# Substitutions in a minibinder against a DWNN domain-containing protein

The target is a DWNN domain-containing protein from Bilateria.

Target sequence: MSCIHYKFKSSLDYNSVTFDGLHLSLSDLKKAISQQKRLKPGEFDLEITNAQTGDVYKKNDELIAKNTSVIVSRVPVNKTTASSTQKSWEAFKQECAKVVRVSLW

Starting binder: PSPEEIDEMIKHEIMRVLQQIFNVLSDLRAFPRWLPKAGEVQKELMSIALMLKRGEISKMQMLRKARRLLRKVRRALREAEAQ

The predicted pose of the binder on its target:
């Protein structure tokens, strides 16, 4: 009866997870999304962000209220490699966006 | 709409497409076997951005190139997901 709306950051389309009650835990939401999208266990983790506030849900037992919209991203499981690669990726995005913005304005 | 309003719309559309490319690349980079492809797309995107900065392409050319690149990286992500 209740639902949470989700969209992968890379996707144009929203999907829904349906459940009973007023809220769903972060861990249960990740499980439901993984099952619905048939994601391979252990290949990557999911990062769940509130679409309105931009806040990242961090604790597995944290509750997400019905009718909430979330943005889903795939993240690497290996945090040591992910941290180094993520820093380089963020730097690329910032520099590329800066080049384009300065060129337009 | 005025020519100035149209110009602003094109600038904002370029930035919107750029953000979409970043979003798709971010997901693609979660697949280790596609990291070389993601790197290829990153180099191509920076190349296009620098061409715009140097005045070698127009804003409309930039938008067309960015949209083409977005389609390319979306295709790559679908291939990665199908594995």
């Amino acid at each position: 009866m209740s639902c949470i709306h989700y969209k992968f950051k890379s996707s144009l389309d929203y999907n829904s997870v349906t459940f009973d009650g007023l809220h769903l835990s972060l861990s249960d939401l990740k499980k439901a999304i993984s099952q619905q999208k048939r994601l391979k266990p252990g290949e990557f983790d999911l990062e769940i962000t509130n679409a309105q506030t931009g806040d990242v849900y961090k604790k597995n037992d944290e509750l997400i209220a019905k009718n909430t919209s979330v943005i889903v991203s795939r993240v690497p499981v290996n945090k040591t490699t992910a941290s180094s690669t993520q820093k380089s990726w963020e730097a690329f995005k910032q520099e590329c966006a800066k080049v384009v913005r300065v060129s337009l304005w | 709409p005025s020519p100035e309003e149209i110009d602003e719309m094109i600038k904002h559309e370029i930035m919107r497409v750029l953000q979409q490319i970043f979003n798709v690349l971010s997901d693609l980079r979660a697949f280790p076997r596609w990291l070389p492809k993601a790197g290829e797309v990153q180099k191509e995107l920076m190349s296009i951005a620098l061409m715009l900065k140097r005045g070698e392409i127009s804003k409309m050319q930039m938008l067309r190139k960015a949209r083409r690149l977005l389609r390319k990286v979306r295709r790559a992500l679908r291939e990665a997901e199908a594995q």

All structures and binding changes described here are computational predictions, not laboratory observations.

## F22I, F31D

Problem: Binder F22, in helix 1, touches target K93, C96 and A97, while loop residue F31 lies against target F44 and R74. What do F22I and F31D do?

Solution: Computed binding holds about level, so the starting binder remains the reference. I22 touches target W89 and K93. D31 sits near the like charge of target E43, which binder R33 may offset through a new salt bridge to E43.

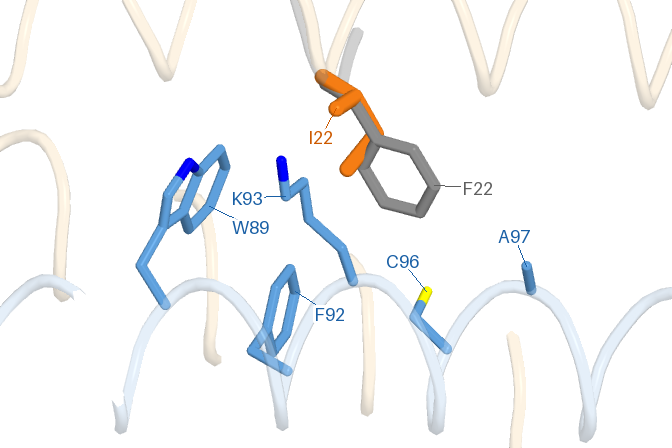
F22I near target W89 and K93, with the old side chain gray, the new one orange and target residues blue. Here and below, any dashes link polar atoms that lie close in one sampled model; only those that persist from model to model count as bonds in the text.

## M15F, F22Y, S26I, K59L

Problem: In helix 1, binder M15 touches target V100, L104 and W105, binder F22 target K93, and binder S26 target W89. K59, in helix 3, meets target L104. How does this mutant fare?

Solution: It ranks far worse. No reliable bound arrangement emerges, so contacts cannot identify the cause.

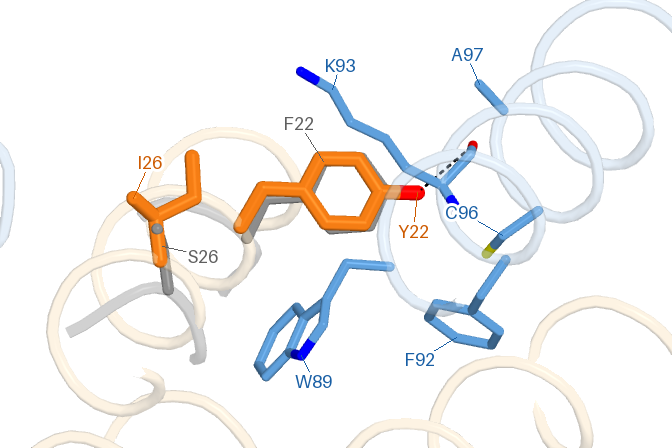
F22Y and S26I near target W89, F92 and K93.

## K11R, I14V

Problem: Binder K11 and I14, in helix 1, both touch target L104. K11 also hydrogen-bonds to its backbone and touches target W105. Do K11R and I14V matter?

Solution: The ranking hardly moves, and the reference stays. Both side chains keep their partners, though the backbone bond and some contacts elsewhere disappear. Preserving positive charge and aliphatic character probably suffices.

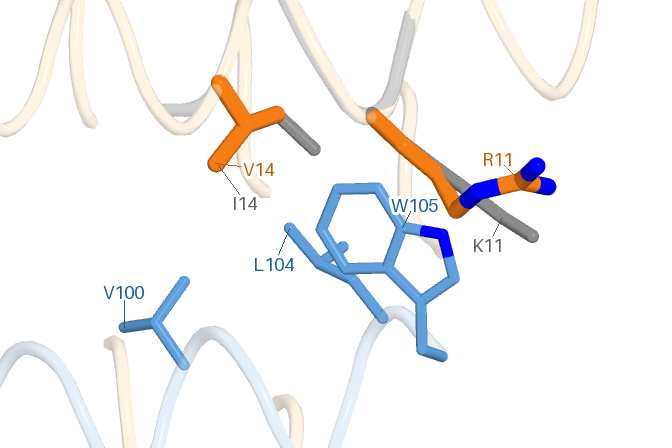
K11R and I14V near target L104 and W105.

## F22L, L25I, S26E, P32S

Problem: Binder F22 rests on target K93, C96 and A97, and binder L25 and S26 on target W89. P32, in helix 2, has no lasting partner. What follows from substituting them together?

Solution: Computed binding goes up, and this mutant becomes the reference. L22 meets target F92, while I25 and E26 stay on target W89. E26 adds salt bridges to target K9 and K93, which plausibly outweigh repulsion from target E90, although no substitution is tested alone.

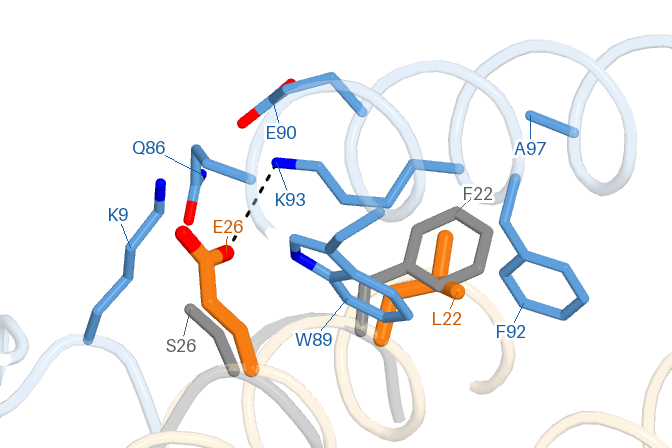
F22L and S26E near target K9, W89, F92 and K93.

## M15R, N23Y, D27P, K59H

Problem: Binder M15 and K59 share target L104. In helix 1, binder N23 hydrogen-bonds to the target K9 backbone, and binder D27 bonds with target S10 and R74. How does this mutant compare?

Solution: It falls far behind in the prediction and cannot be placed reliably. Proline may disrupt helix 1 while removing D27's polar bonds, but the other substitutions could contribute.

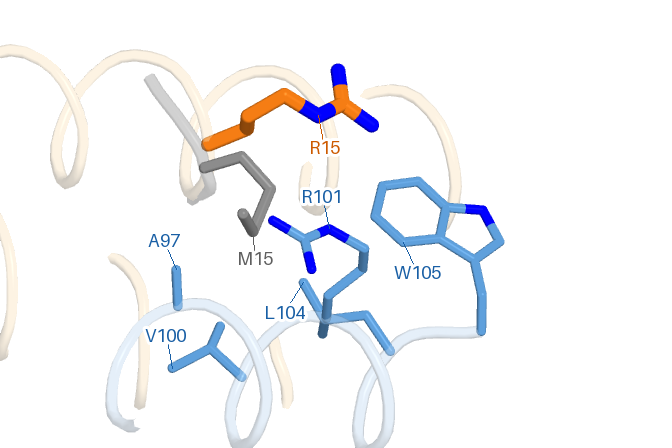
M15R overlaid on the reference pose, near target R101, L104 and W105.

## I10L, K37E

Problem: Neither binder I10, in helix 1, nor K37, in helix 2, steadily touches the target. What happens with I10L and K37E?

Solution: The mutant ranks better and becomes the reference. Neither new residue makes a lasting contact, so the interface does not explain the gain.

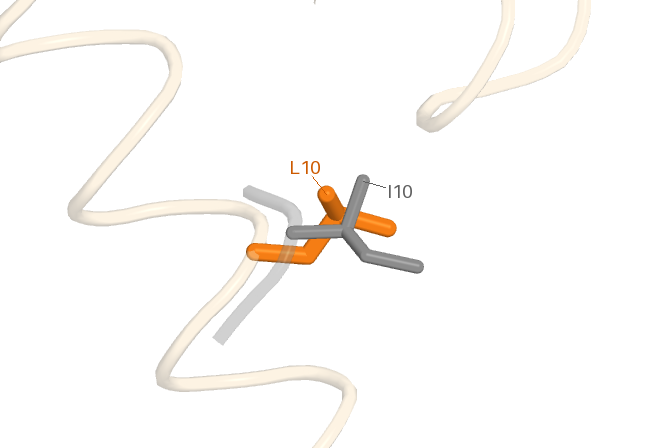
I10L, with no target residue close enough to show.

## P1S, I48L

Problem: Binder P1, at the N-terminus, and I48, in helix 2, lack steady target partners. What happens with P1S and I48L?

Solution: Computed binding is essentially unchanged, and neither is kept. Both positions remain unengaged, although binder A49 regains contact with target V99.

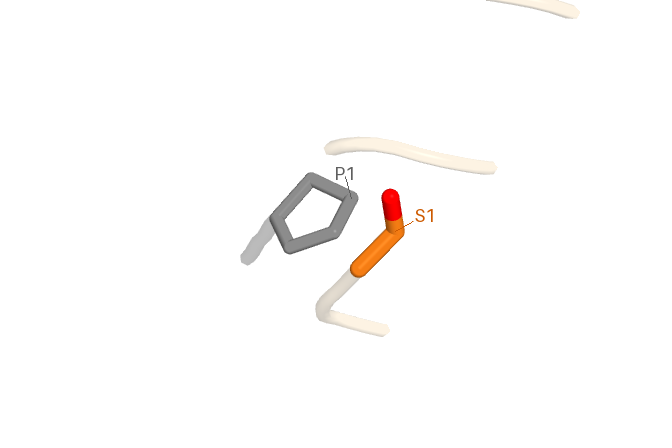
P1S, with no target residue close enough to show.

## L22M, E26S, Q42A

Problem: Binder L22 touches target F92, and binder E26 pairs with target K93. Q42, in helix 2, touches target W89 and F92. Where does this mutant rank?

Solution: It ranks worse. M22 reaches target K93 and C96, S26 hydrogen-bonds to target W89, and A42 keeps only target F92, which binder L45 leaves. The lost salt bridge and thinner aromatic packing are both plausible causes.

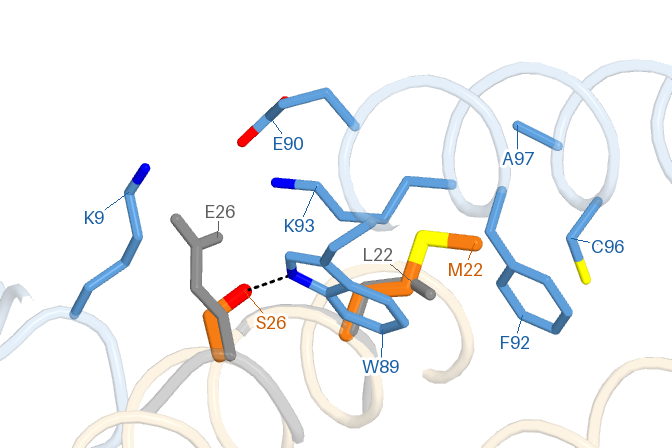
E26S and L22M near target W89, K93 and C96.

## K11Q, I14F

Problem: Binder K11 lies against target L104 and W105, and binder I14 against L104. What do a neutral glutamine and an aromatic ring do here?

Solution: Computed binding goes down sharply. The binder shifts, both new residues touch target W105 but not L104, and binder M15 loses both partners. The ring may be too bulky, and the missing charge may also matter.

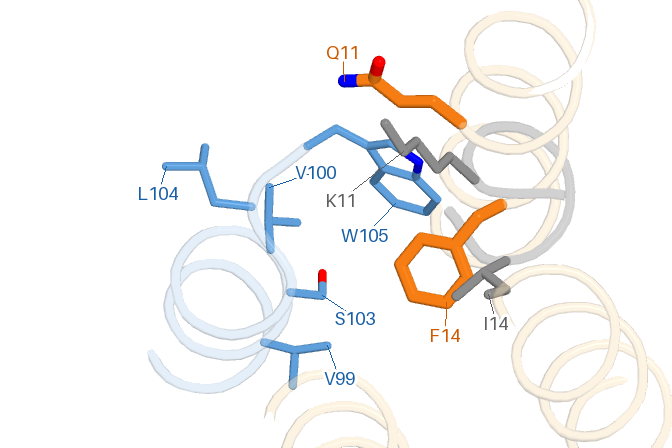
K11Q and I14F near target L104 and W105.

## E26H, Q83W

Problem: Binder E26 touches target W89 and pairs with target K93. The backbone of binder Q83, at the C-terminus, hydrogen-bonds to target K40. How do E26H and Q83W fare?

Solution: They come out behind in the prediction. H26 hydrogen-bonds to target W89 but forms no salt bridge, and binder N23 loses its bond to target K9. Since W83 preserves the backbone bond, losing the acid seems the likelier cause.

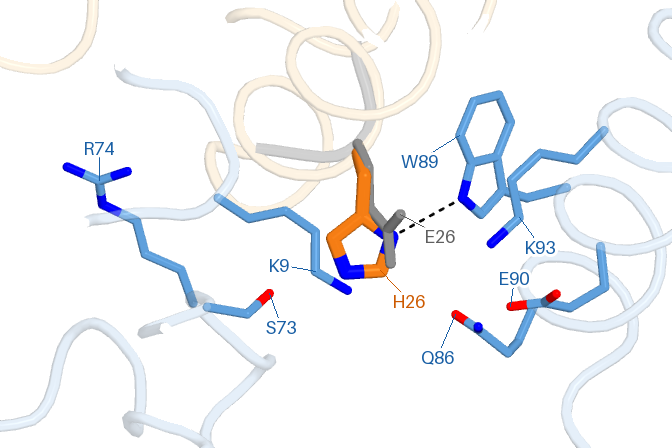
E26H near target K9, W89 and K93.

## P1S, M15D, A30S

Problem: Binder P1 has no steady partner, while M15 covers target V100, L104 and W105. Binder A30, ending helix 1, touches target F44 and R74. What does this mutant do?

Solution: It comes out ahead in the prediction and becomes the reference. S1 stays free, S30 keeps target F44, and D15 only grazes target R101. Attraction to that arginine might help, but the contacts do not clearly explain a gain despite lost hydrophobic packing.

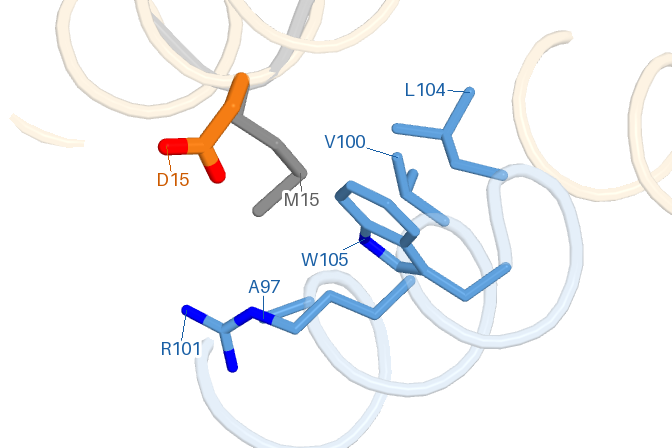
M15D near target V100, R101, L104 and W105.

## H12K, N23D, S30A, Q42A

Problem: Binder H12, in helix 1, has no steady partner. Binder N23 touches target K9, S30 target F44, and Q42 target W89 and F92. What does substituting them do?

Solution: Computed binding goes down. K12 stays free, D23 keeps target K9, and A30 adds target R74. A42 loses target W89, binder L22 and L45 leave target F92, and binder E26 loses its bridge to K9. As in the earlier Q42A mutant, alanine may leave the aromatics poorly covered.

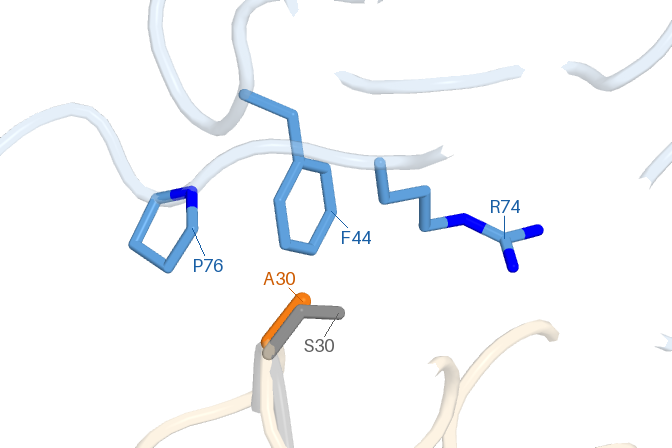
S30A near target F44, R74 and P76.

## K11E, K53H

Problem: Binder K11 touches target L104 and W105. K53, in helix 2, touches target V99 and bonds through its backbone to target S103. How do K11E and K53H compare?

Solution: The pair ranks far worse. H53 keeps its contacts and adds a hydrogen bond to target S103, but E11 loses target W105, and binder D27 packs less against target R74. With arginine tolerated and the glutamine mutant far behind, position 11 may prefer positive charge.

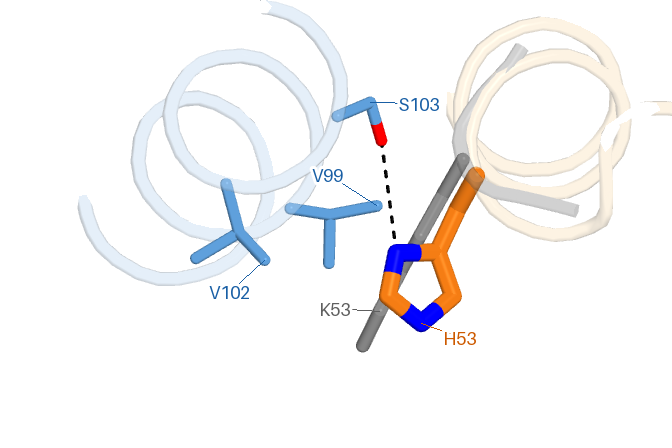
K53H near target V99, V102 and S103.

## I14E, F31M, L77N

Problem: Binder I14 touches target L104, and binder F31 target F44 and R74. L77, in helix 3, just brushes target S10 and R74. What becomes of this mutant?

Solution: Computed binding drops steeply, leaving no dependable model of the complex. A charge against hydrophobic target L104 is one plausible cost.

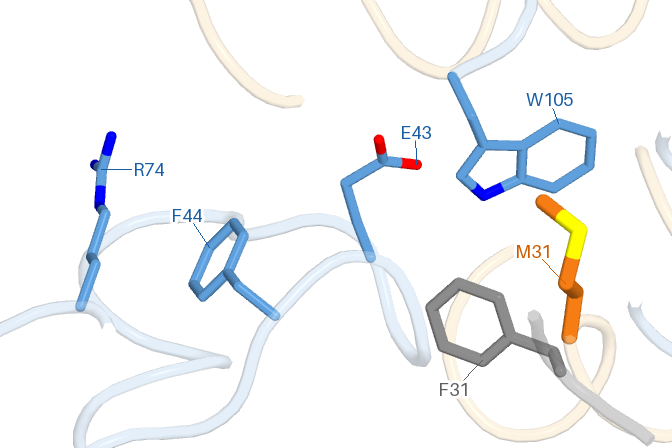
F31M near target E43, F44 and R74.

## D27T, R29M, F31K

Problem: Binder D27 bonds with target S10 and R74, and binder F31 touches target F44 and R74. R29, in helix 1, hydrogen-bonds to the target T85 backbone and rests on target W89. What follows from these substitutions?

Solution: The mutant lands far behind in the prediction, its placement uncertain. Removing an acid and adding lysine near target R74 may turn attraction into repulsion, and methionine cannot replace R29's hydrogen bond.

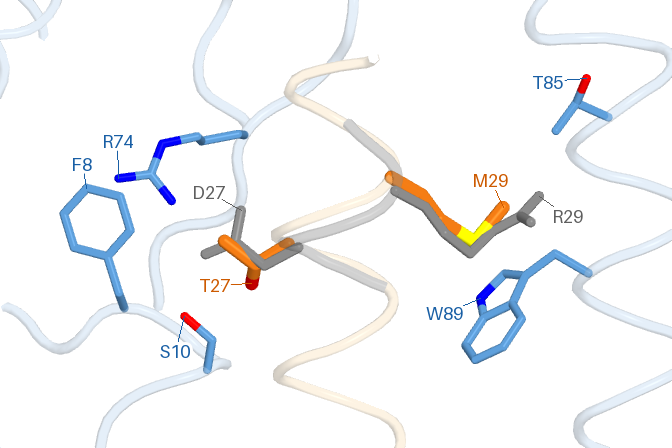
R29M and D27T overlaid on the reference pose, near target S10, R74, T85 and W89.

## E26P, D27H

Problem: Binder E26 forms salt bridges with target K9 and K93, and binder D27 with target R74. How do proline and histidine fare?

Solution: They rank far worse. P26 retains only target W89, H27 has no lasting contact, and binder L22, N23 and V24 lose their partners. Lost charge pairing and a distorted helix are both likely contributors.

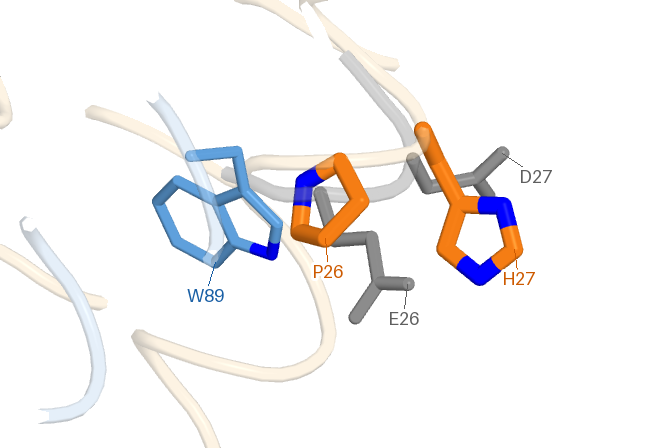
E26P and D27H near target W89, with the reference binder overlaid on the mutant pose.

## M9R, D15M, S30A, S32P

Problem: Binder M9, in helix 1, and S32 lack steady partners. Binder D15 grazes target R101, and binder S30 touches target F44. What happens when M9R accompanies three returns to starting residues?

Solution: Computed binding goes far down. Yet M15 covers target V100, R101, L104 and W105, A30 meets target R74, and R9 and P32 stay free. The contacts do not explain the loss, and richer packing evidently guarantees no better rank.

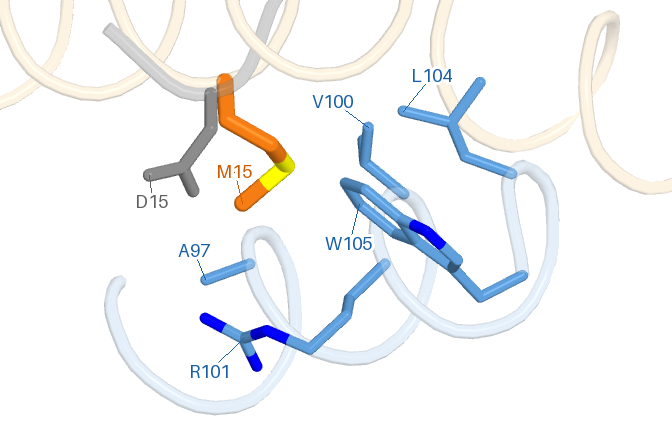
D15M near target V100, R101, L104 and W105.

## I14K, R29H, A49V

Problem: Binder I14 touches target L104, and binder R29 target T85 and W89. A49, in helix 2, skims target V99, V100 and S103. Where does this mutant rank?

Solution: It ranks far worse, without a trustworthy bound structure. Charge at position 14 may again be unwelcome, though a shorter residue 29 or bulkier residue 49 could also interfere.

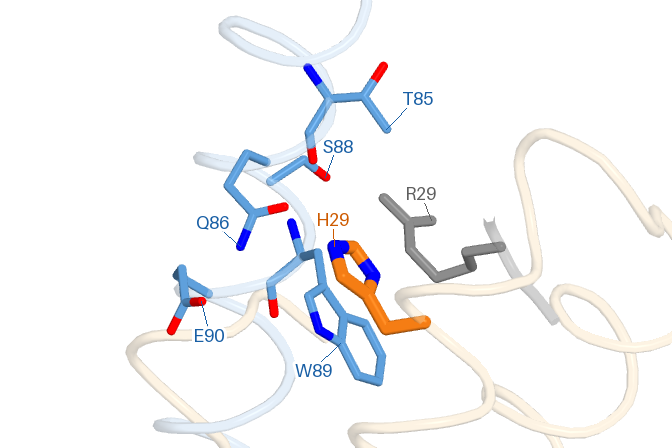
R29H overlaid on the reference pose, near target T85 and W89.

## D27Q, R29K, F31W, Q83D

Problem: Binder D27 and F31 flank target R74, while binder R29 and Q83 hydrogen-bond to target T85 and K40, respectively. What do these substitutions do?

Solution: The prediction puts them far behind. Q27 and D83 lack steady contacts, K29 keeps only target W89, and W31 merely brushes target E43. Binder E26 also loses its bridge to target K9. The combined loss of polar anchors probably accounts for the drop.

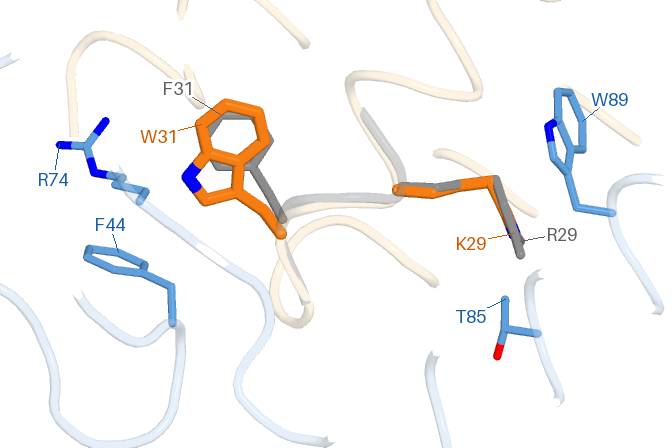
R29K and F31W near target F44, R74, T85 and W89, with the reference binder overlaid on the mutant pose.

## The final design and the target's preferences

The best design is the reference established by P1S, M15D and A30S, which also carries I10L, F22L, L25I, S26E, P32S and K37E. It ranks far better than the start, and its interface is confidently predicted.

Final binder: SSPEEIDEMLKHEIDRVLQQILNVIEDLRSFSRWLPEAGEVQKELMSIALMLKRGEISKMQMLRKARRLLRKVRRALREAEAQ

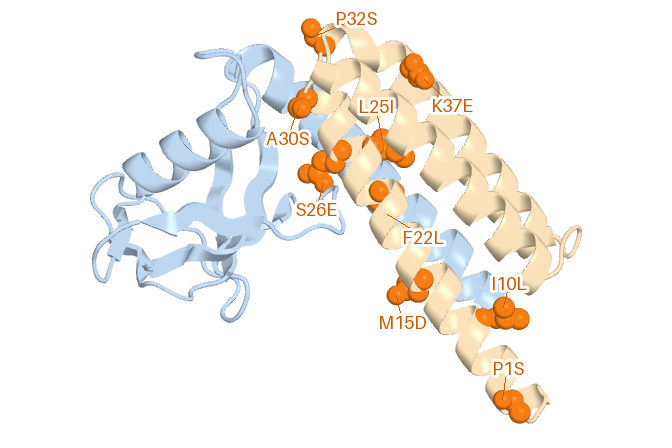
The final complex, with the target pale blue, the binder pale orange and side chains that differ from the start as orange spheres.

Because substitutions always come in groups, single-position preferences are inferences. The predictions favor acids at binder positions 26 and 27, with glutamate facing target K9 and K93 and aspartate facing target S10 and R74. They also favor keeping binder R29 against target T85 and W89.

Along the target's helix, they favor aliphatic side chains at binder positions 22 and 25 and glutamine at 42 around target W89 and F92, supported by the unvaried binder L45 and M46. Near target L104 and W105, they favor a positive residue at binder position 11 and a compact hydrophobic one at 14. Binder positions 15 and 31 can give up hydrophobic packing, as each accepts aspartate in one mutant.

The predictions disfavor mutants that put proline at binder position 26 or 27, remove either acid, place charge or an aromatic ring at 14, drop the positive charge at 11, or shorten Q42 to alanine.